Side-chain changes in an antibody Fv against a PepSY domain-containing protein

The target, a PepSY domain-containing protein from Oceanospirillales: MKALLLSALLTLSAFSGTAQAHGDHGMLDERGAMGLAARVVQKMTIRDYGFTAGQLDSSWQSISKDQVVLKESGPGFYVVEITKVGSEEKVYVKVLENGDISDVSKVYPF

The starting antibody Fv: VH: QVQLVQSGAEVKKPGASVKVSCKASGYTFTSHLIHWVRQAPGQGLEWMGYIYPGDGITKYNEKFKGKATMTSDTSASTAYMELSSLRSDDTAVYYCARAGDDQLTIGYWGQGTTVTVSS VL: DIVMTQSPSTLSASVGDRVTITCKASQSVVGDLAWYQQKPGKAPKLLISDASTLQSGVPSRFSGSGSGTEFTLTISSLQPDDFATYFCQQYLYLPYTFGQGTKLEIK

The two are predicted to dock like this:
């Protein structure tokens, strides 16, 4: 059930986004989106959240800040690119400005 | 019943090497990361890196690249850390620790191995 | 590297007191924060993960809160067994980093 899995992951994202809300109207900034994306990829090594990329193997578990790049900034969302250590392999995290995660995919564009 | 038992204390002279062992029991050795953490006398904790015994992949804190070498022997359920070119400021307690049940934290710690480097 | 700064460095308290220890991160770690307890001559013990999740076997008088850059560990009614040094640790970005520690002493 995609809606139920997204709802559970939205709760996790909203919890994290609430703590980072500041500036105009509490919208998430680029650095906040990058941090949430890193956390989501880290958590995806532990269980399957129902995102397009599925469960990630343990090689994605630990992330350096230089592996995390803002790929796109669009209306109400960011796309964050995370590159696997020692590899060209990438995942893409679509982060909404309210802190929710829309999807995670190995393919860009979504 | 997760247990990590480390080798005994070592006293070394500057320039020497030391290899600390960490024998794991009570779980499947290849299923969790083994972290190494140091604590200099009277100081806080410092993450040195980890090894994943399942595939042998290591990650080092950049500060310890070239100083520390982490390996494992799956047939012995044992992780190792070798420190090379020892200096007096390498004097510390060195801990091995298995990832926690959530697999992200540092959950089960060995008793520590004191390495003393003195002229 | 993400610098984790704890306050206070030393805290004197009596049995039965409510105590709070603060941990500040130099940049957001979202919710990837753990708390450890260490007694003299012993290895650290994991108390809390995910900023607020109590580990199995940890007494319910311990609680954690916070997210982003500011986190607290609270002991609601201090017991003799709780006198120790406490460390926070972030595990979002490599290298993983610990706070400098807070020593909780008997008054």
């Amino acid at each position: 059930m995609k809606a139920l899995l997204l709802s559970a992951l939205l709760t996790l994202s909203a919890f994290s986004g609430t703590a980072q809300a500041h500036g105009d109207h509490g919208m998430l900034d680029e650095r906040g989106a990058m941090g949430l994306a890193a956390r989501v990829v880290q958590k995806m090594t532990i269980r399957d959240y129902g995102f397009t990329a599925g469960q990630l193997d343990s090689s994605w578990q630990s992330i350096s800040k230089d592996q995390v790049v803002l790929k796109e900034s669009g209306p109400g969302f960011y796309v964050v690119e995370i590159t696997k250590v020692g590899s060209e392999e990438k995942v893409y995290v679509k982060v909404l400005e309210n802190g929710d995660i829309s999807d995670v995919s190995k393919v860009y564009p979504f | 019943q997760v247990q990590l038992v480390q080798s005994g204390a070592e006293v070394k002279k500057p320039g020497a090497s030391v290899k600390v062992s960490c024998k794991a029991s009570g779980y499947t050795f290849t299923s969790h990361l083994i972290h190494w953490v140091r604590q200099a006398p009277g100081q806080g904790l410092e993450w040195m890196g980890y090894i994943y015994p399942g595939d042998g992949i290591t990650k080092y804190n950049e500060k310890f690249k070239g100083k520390a070498t982490m390996t494992s022997d799956t047939s012995a359920s044992t992780a190792y850390m070798e420190l090379s070119s020892l200096r007096s400021d390498d004097t510390a307690v060195y801990y091995c620790a298995r990832a926690g049940d959530d697999q992200l934290t540092i959950g089960y710690w060995g008793q520590g191995t004191t390495v003393t480097v003195s002229s | 590297d993400i610098v984790m700064t704890q306050s206070p460095s030393t805290l004197s308290a009596s049995v039965g007191d409510r105590v709070t220890i603060t941990c500040k991160a130099s940049q957001s770690v979202v919710g990837d924060l753990a708390w450890y307890q260490q007694k003299p001559g012993k290895a650290p013990k994991l108390l809390i993960s995910d900023a607020s999740t109590l580990q199995s076997g940890v007494p319910s008088r311990f609680s954690g809160s916070g997210s982003g850059t500011e986190f607290t560990l609270t002991i609601s009614s201090l017991q003799p067994d709780d006198f120790a040094t406490y460390f926070c640790q972030q595990y979002l970005y490599l290298p993983y980093t610990f706070g400098q520690g807070t020593k909780l002493e008997i008054k």

The site centres on target residues G35 to I46, largely helical and bearing the basic R39 and K43, and a second stretch from Q61 to K65. Antibody residues are marked HC (heavy chain) or LC (light chain) and numbered sequentially along each chain. All structures and binding outcomes here are computed predictions, not measurements. Each step changes the reference, meaning the best design so far.

How well does the antibody bind after HC Y50R, which replaces a CDR-H2 tyrosine that rests against target S62 and hydrogen-bonds to it? Far less well, the prediction says. The variant cannot be placed reliably on the target, so its contacts are unknown. A flexible, charged arginine is probably a poor substitute for the ring.

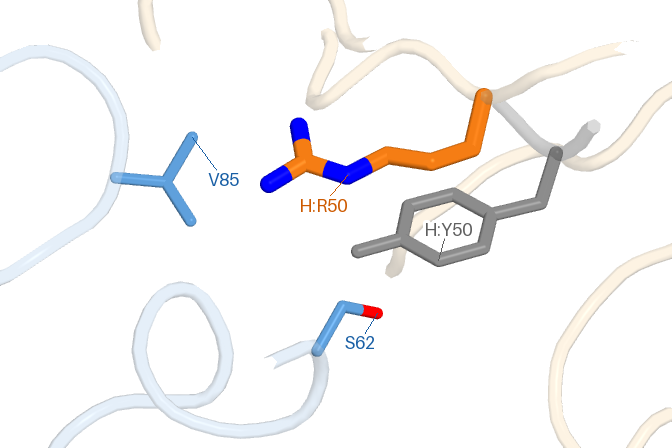
HC Y50R near target S62 and V85, with the old side chain gray, the new one orange and target residues blue. These views use one predicted model apiece and draw its polar contacts as dashes; some don't hold up in repeat predictions, and the text doesn't count them.

Which binds more strongly, the reference or LC D32N, changing a CDR-L1 aspartate that forms a salt bridge with target R39 and a hydrogen bond with Q42? The variant is predicted to be stronger and becomes the reference. Asparagine hydrogen-bonds to both target residues. Since LC D50 also pairs with target R39, a neutral amide may suffice here and cost less to bury.

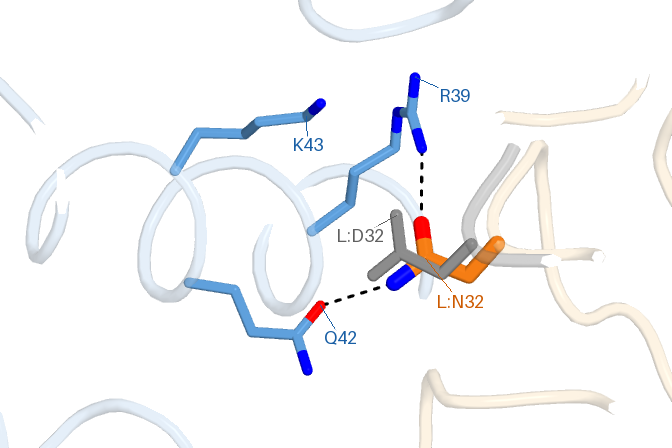
LC D32N with target R39, Q42 and K43.

Is HC L33V, shortening a CDR-H1 leucine that grazes target Q61, affinity-enhancing, affinity-reducing or neutral? Neutral, as modelled, and the reference stands. Valine makes no lasting contact, and HC L104 loses touch with target I46. The original glancing contact seems to contribute little.

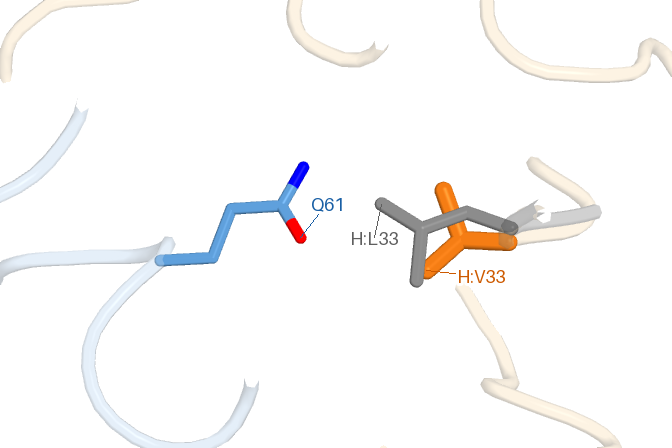
HC L33V beside target Q61.

Is HC D102L harmful or helpful to the complex, given that this CDR-H3 aspartate only brushes target I46? It is predicted to be very harmful. Leucine still only brushes target I46, while HC Q103 and HC L104 both lose their packing there. HC Q103 also trades its backbone hydrogen bond to target Q61 for packing, and LC L92 gains a backbone hydrogen bond to target Q42. The aspartate may help hold its loop in shape.

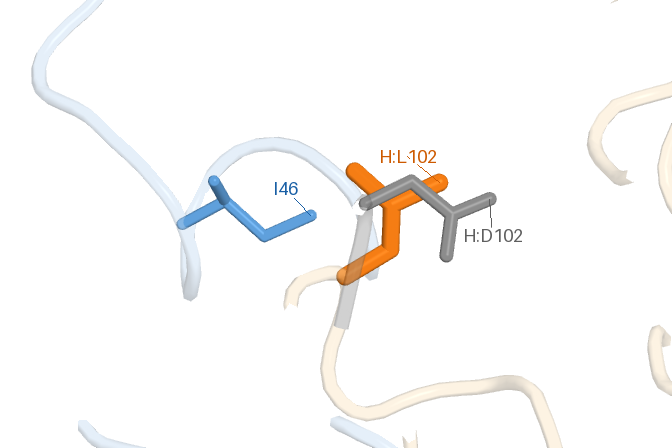
HC D102L beside target I46.

Is complex formation favoured or disfavoured by HC Q103Y, where the CDR-H3 glutamine lies against target I46 and makes a backbone hydrogen bond to Q61? Disfavoured, in the prediction. Tyrosine loses both interactions and merely skims target Q61, suggesting that the rigid ring cannot settle where the slimmer glutamine does.

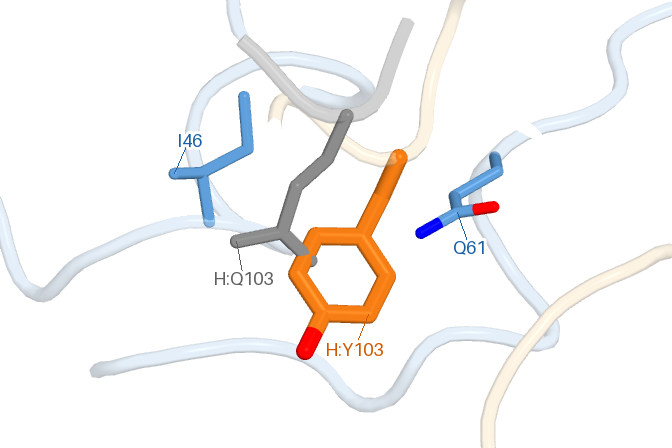
HC Q103Y with target I46 and Q61.

Does the antibody become less sticky with LC Y93F, which removes the hydroxyl from a CDR-L3 tyrosine nestled against target A38, I63 and K65? No, it is modelled as about equally sticky, and tyrosine stays. Phenylalanine keeps those contacts and adds target S64, while HC K59 leaves target S62. The hydroxyl appears dispensable.

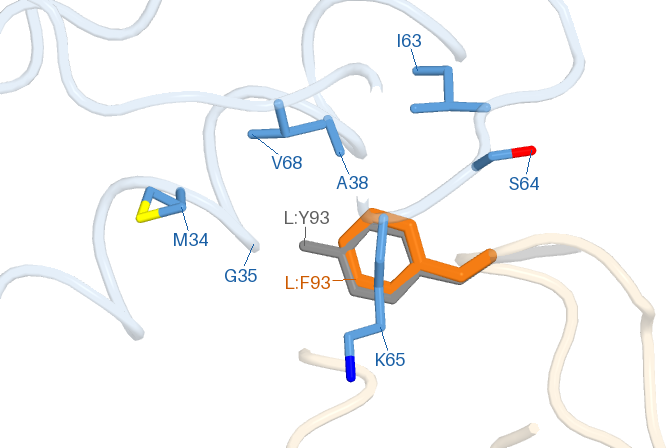
LC Y93F among target A38, I63, S64 and K65.

After LC V30Q, replacing a CDR-L1 valine that sits against target G35 and R39, how well does the antibody bind? Much less well, by prediction. Glutamine touches target F15 and G35 but no longer R39. HC Y52 gains a hydrogen bond to target S58, but HC Q103 loses its backbone bond to target Q61 and HC K59 leaves target S62. A polar amide may be ill suited to covering this helix face.

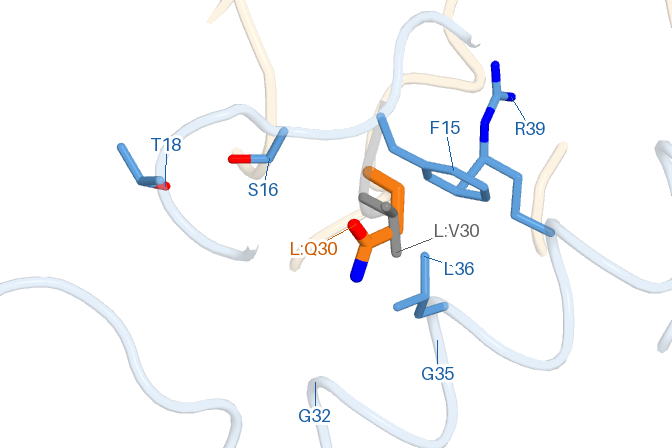
LC V30Q with target F15, G35, L36 and R39.

How does HC L104H rank against the reference, whose CDR-H3 leucine contacts target K43, I46 and Q61? The reference is expected to bind more strongly. Histidine meets target Q42 and Q61 and hydrogen-bonds to the Q61 backbone, but gives up K43 and I46. HC Q103 loses its contacts too. The new bond probably cannot repay the lost nonpolar packing.

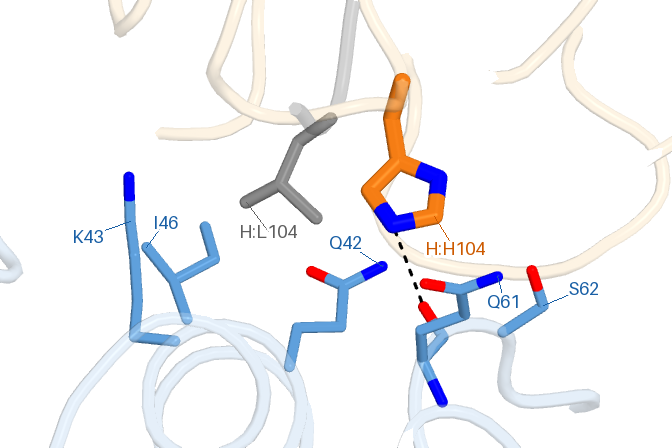
HC L104H with target Q42, K43, I46 and Q61.

Does LC Y93W, enlarging the ring that lies against target A38, I63 and K65, enhance affinity, reduce it or leave it alone? It enhances predicted affinity and is carried forward. Tryptophan retains those contacts and reaches target M34, G35, S64 and V68. Alongside it, LC L92 gains target G35 and LC L94 gains target S64. The broad indole likely fills the space between the site's two stretches more completely.

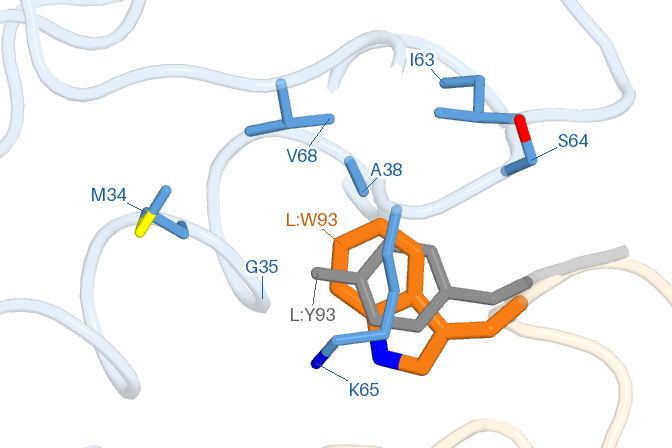
LC Y93W among target M34, A38, I63, K65 and V68.

Does LC W93L help or harm the complex, putting leucine where tryptophan spans target M34, G35, A38, I63 to K65 and V68? The computed harm is large, and no dependable binding arrangement emerges. Taken with tyrosine and phenylalanine, this suggests that the position needs a broad aromatic face and that hydrophobicity alone is not enough.

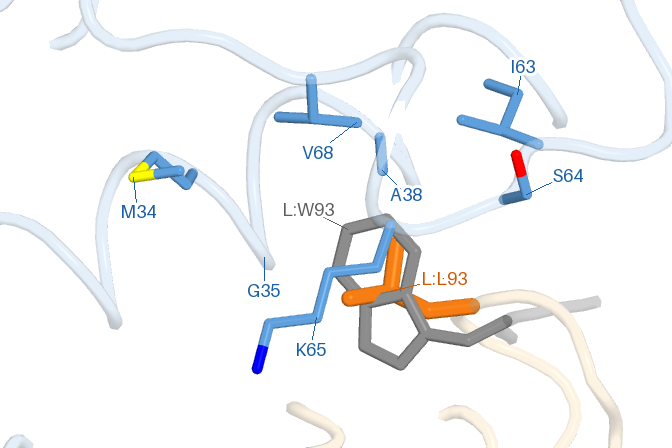
LC W93L among target M34, A38, I63, K65 and V68.

Does LC L92N favour or disfavour the complex, replacing a CDR-L3 leucine that leans on target G35, A38 and R39? The complex is predicted to be strongly disfavoured, with a placement too uncertain for contacts to be read. Asparagine is close to leucine in size, so the likely problem is a polar group against a nonpolar patch of helix.

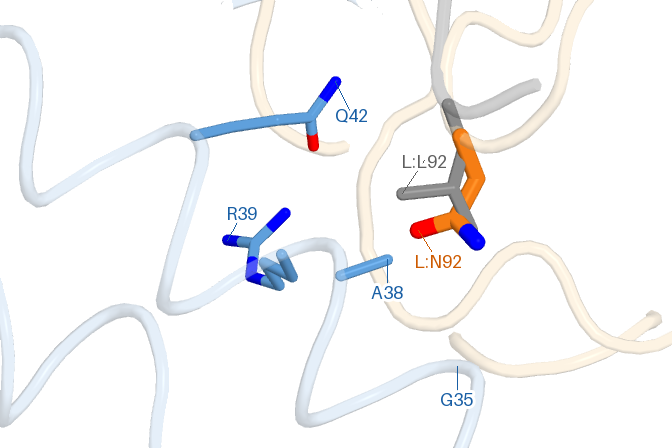
LC L92N with target G35, A38, R39 and Q42.

With LC G31Y, at a CDR-L1 glycine that hardly meets target R39, is the antibody any less sticky? No, its predicted hold is about the same, and the change is not kept. Tyrosine contacts target L12 and R39, while LC V30 loses target L36. The gain and loss may cancel.

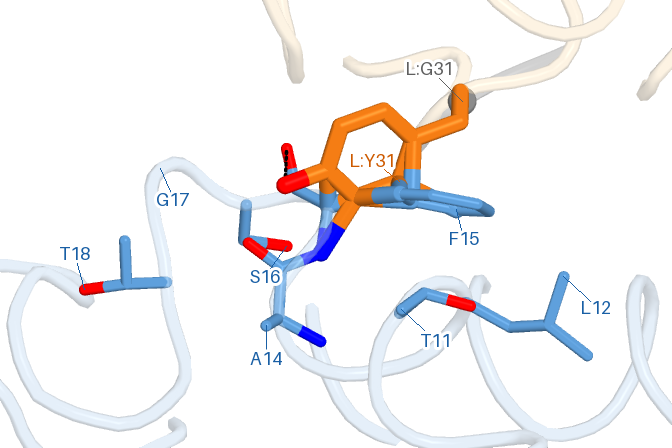
LC G31Y near target L12, F15 and T18.

How well does the antibody bind after LC V30Y, given that the valine now touches target G35, L36 and R39? About as well as before, in the prediction, so valine stays. Tyrosine keeps these contacts, adds target T18 and A21, and hydrogen-bonds to the target G32 backbone. The antibody shifts, gaining HC contacts with target S58, S59 and V85. It loses the HC Y50 hydrogen bond to target S62, along with packing by HC Q103 and LC Q27. Unlike glutamine, the ring still covers the helix, which may explain why it is tolerated.

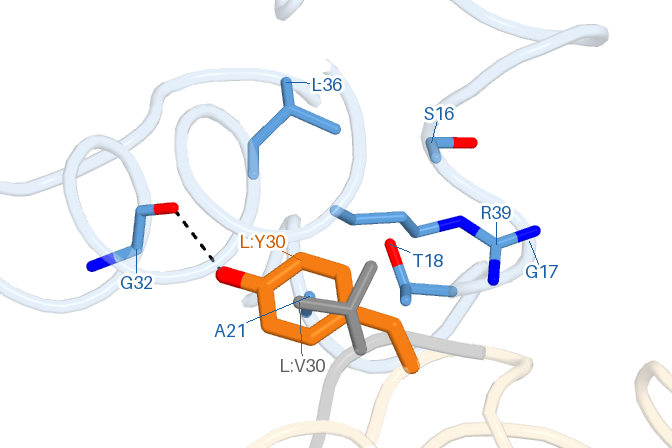
LC V30Y with target T18, A21, G32, L36 and R39.

Which holds the target more strongly, LC G31A or the reference, with its glycine just grazing target R39? Neither; they are computed to be about equivalent, and glycine remains. Alanine only skims target G17 and R39. As with tyrosine, there seems to be room here but little to gain.

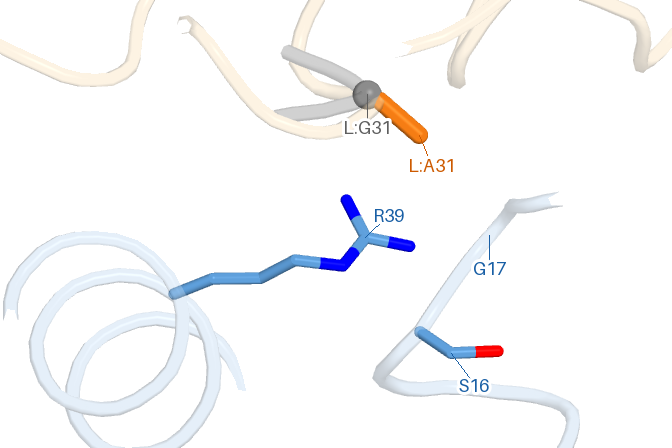
LC G31A near target S16, G17 and R39.

Should HC T105G, removing a CDR-H3 side chain with no stable target contact, be classed as affinity-enhancing, affinity-reducing or neutral? Affinity-enhancing, as modelled, and it joins the reference. Glycine makes no stable contact either. Elsewhere, HC S31 gains a backbone hydrogen bond to target S58, HC L33 meets that same serine, and HC Y52 meets target S59. The HC Y50 hydrogen bond goes, as does packing by HC Q103 on target I46 and LC Q27 on target K65. Glycine may let the loop relax, but LC V30Y makes a similar trade without benefit, so contacts alone do not explain the gain.

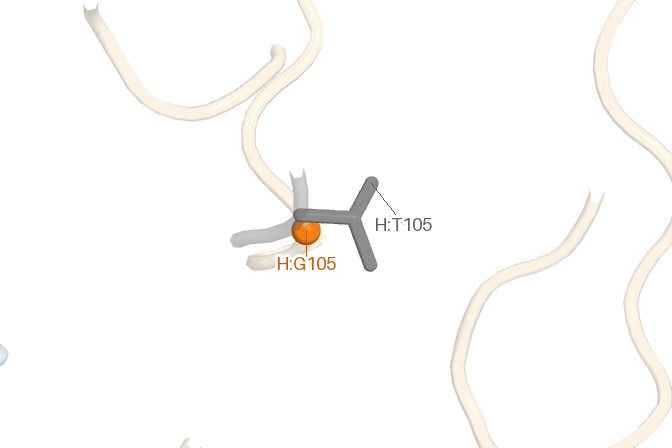
HC T105G, with no target residue near enough to be drawn.

Is HC Y52L helpful or harmful, replacing a CDR-H2 tyrosine that lies across target S58 and S59? Neither; it is predicted to be roughly neutral, and tyrosine stays. Leucine keeps target S59 and loses S58, so the ring seems to add little at this polar patch.

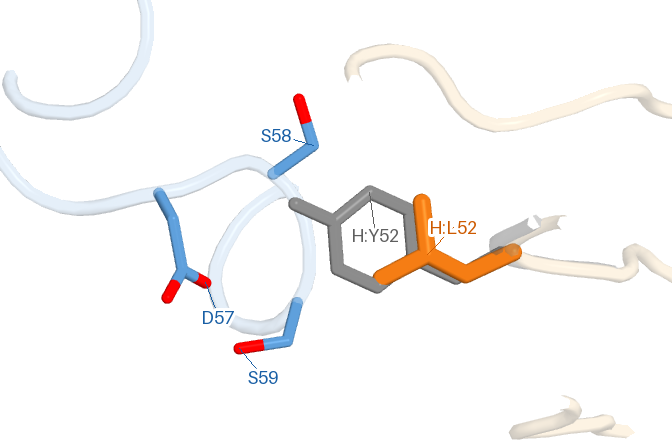
HC Y52L with target D57, S58 and S59.

The best design overall combines LC D32N, LC Y93W and HC T105G. It has a confidently modelled interface and is predicted to bind far better than the start.

Its sequence: VH: QVQLVQSGAEVKKPGASVKVSCKASGYTFTSHLIHWVRQAPGQGLEWMGYIYPGDGITKYNEKFKGKATMTSDTSASTAYMELSSLRSDDTAVYYCARAGDDQLGIGYWGQGTTVTVSS VL: DIVMTQSPSTLSASVGDRVTITCKASQSVVGNLAWYQQKPGKAPKLLISDASTLQSGVPSRFSGSGSGTEFTLTISSLQPDDFATYFCQQYLWLPYTFGQGTKLEIK

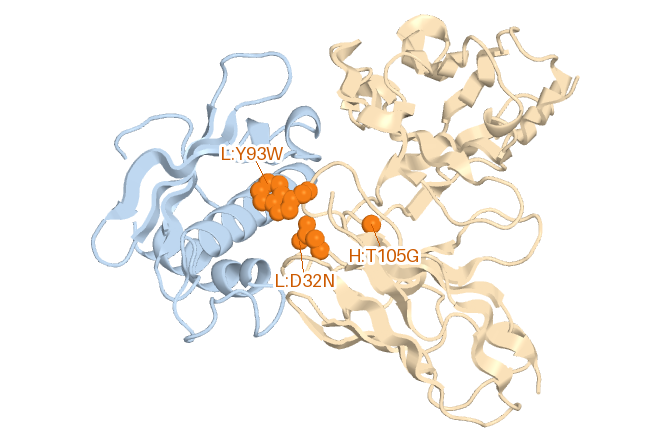
The whole final complex, with the target pale blue, the antibody pale orange and the side chains that differ from the start as orange spheres.

What, then, does this target want from a binder? The predictions favour an interface built around CDR-L3: a large aromatic at LC 93, with tryptophan the best tried, and nonpolar leucine at LC 92 against the target helix. LC Y91, LC L94 and LC Y96 add hydrogen bonds, and LC D50 pairs with target R39 and K43, though no step tests these residues. Facing target R39 and Q42, LC 32 does better with a neutral amide than an acid. LC 30 accepts valine or tyrosine, both of which cover target G35 and R39.

On the heavy chain, the predictions favour tyrosine at HC 50 against target S62, leucine at HC 104 against target K43 and I46, and glycine at HC 105, with HC D102 and HC Q103 left in place. LC 31, HC 33 and HC 52 tolerate the changes tried. The changes to avoid are amides or histidine replacing the nonpolar residues at LC 30, LC 92 and HC 104, loss of the ring at LC 93 or HC 50, and bulky hydrophobic replacements at HC 102 and HC 103.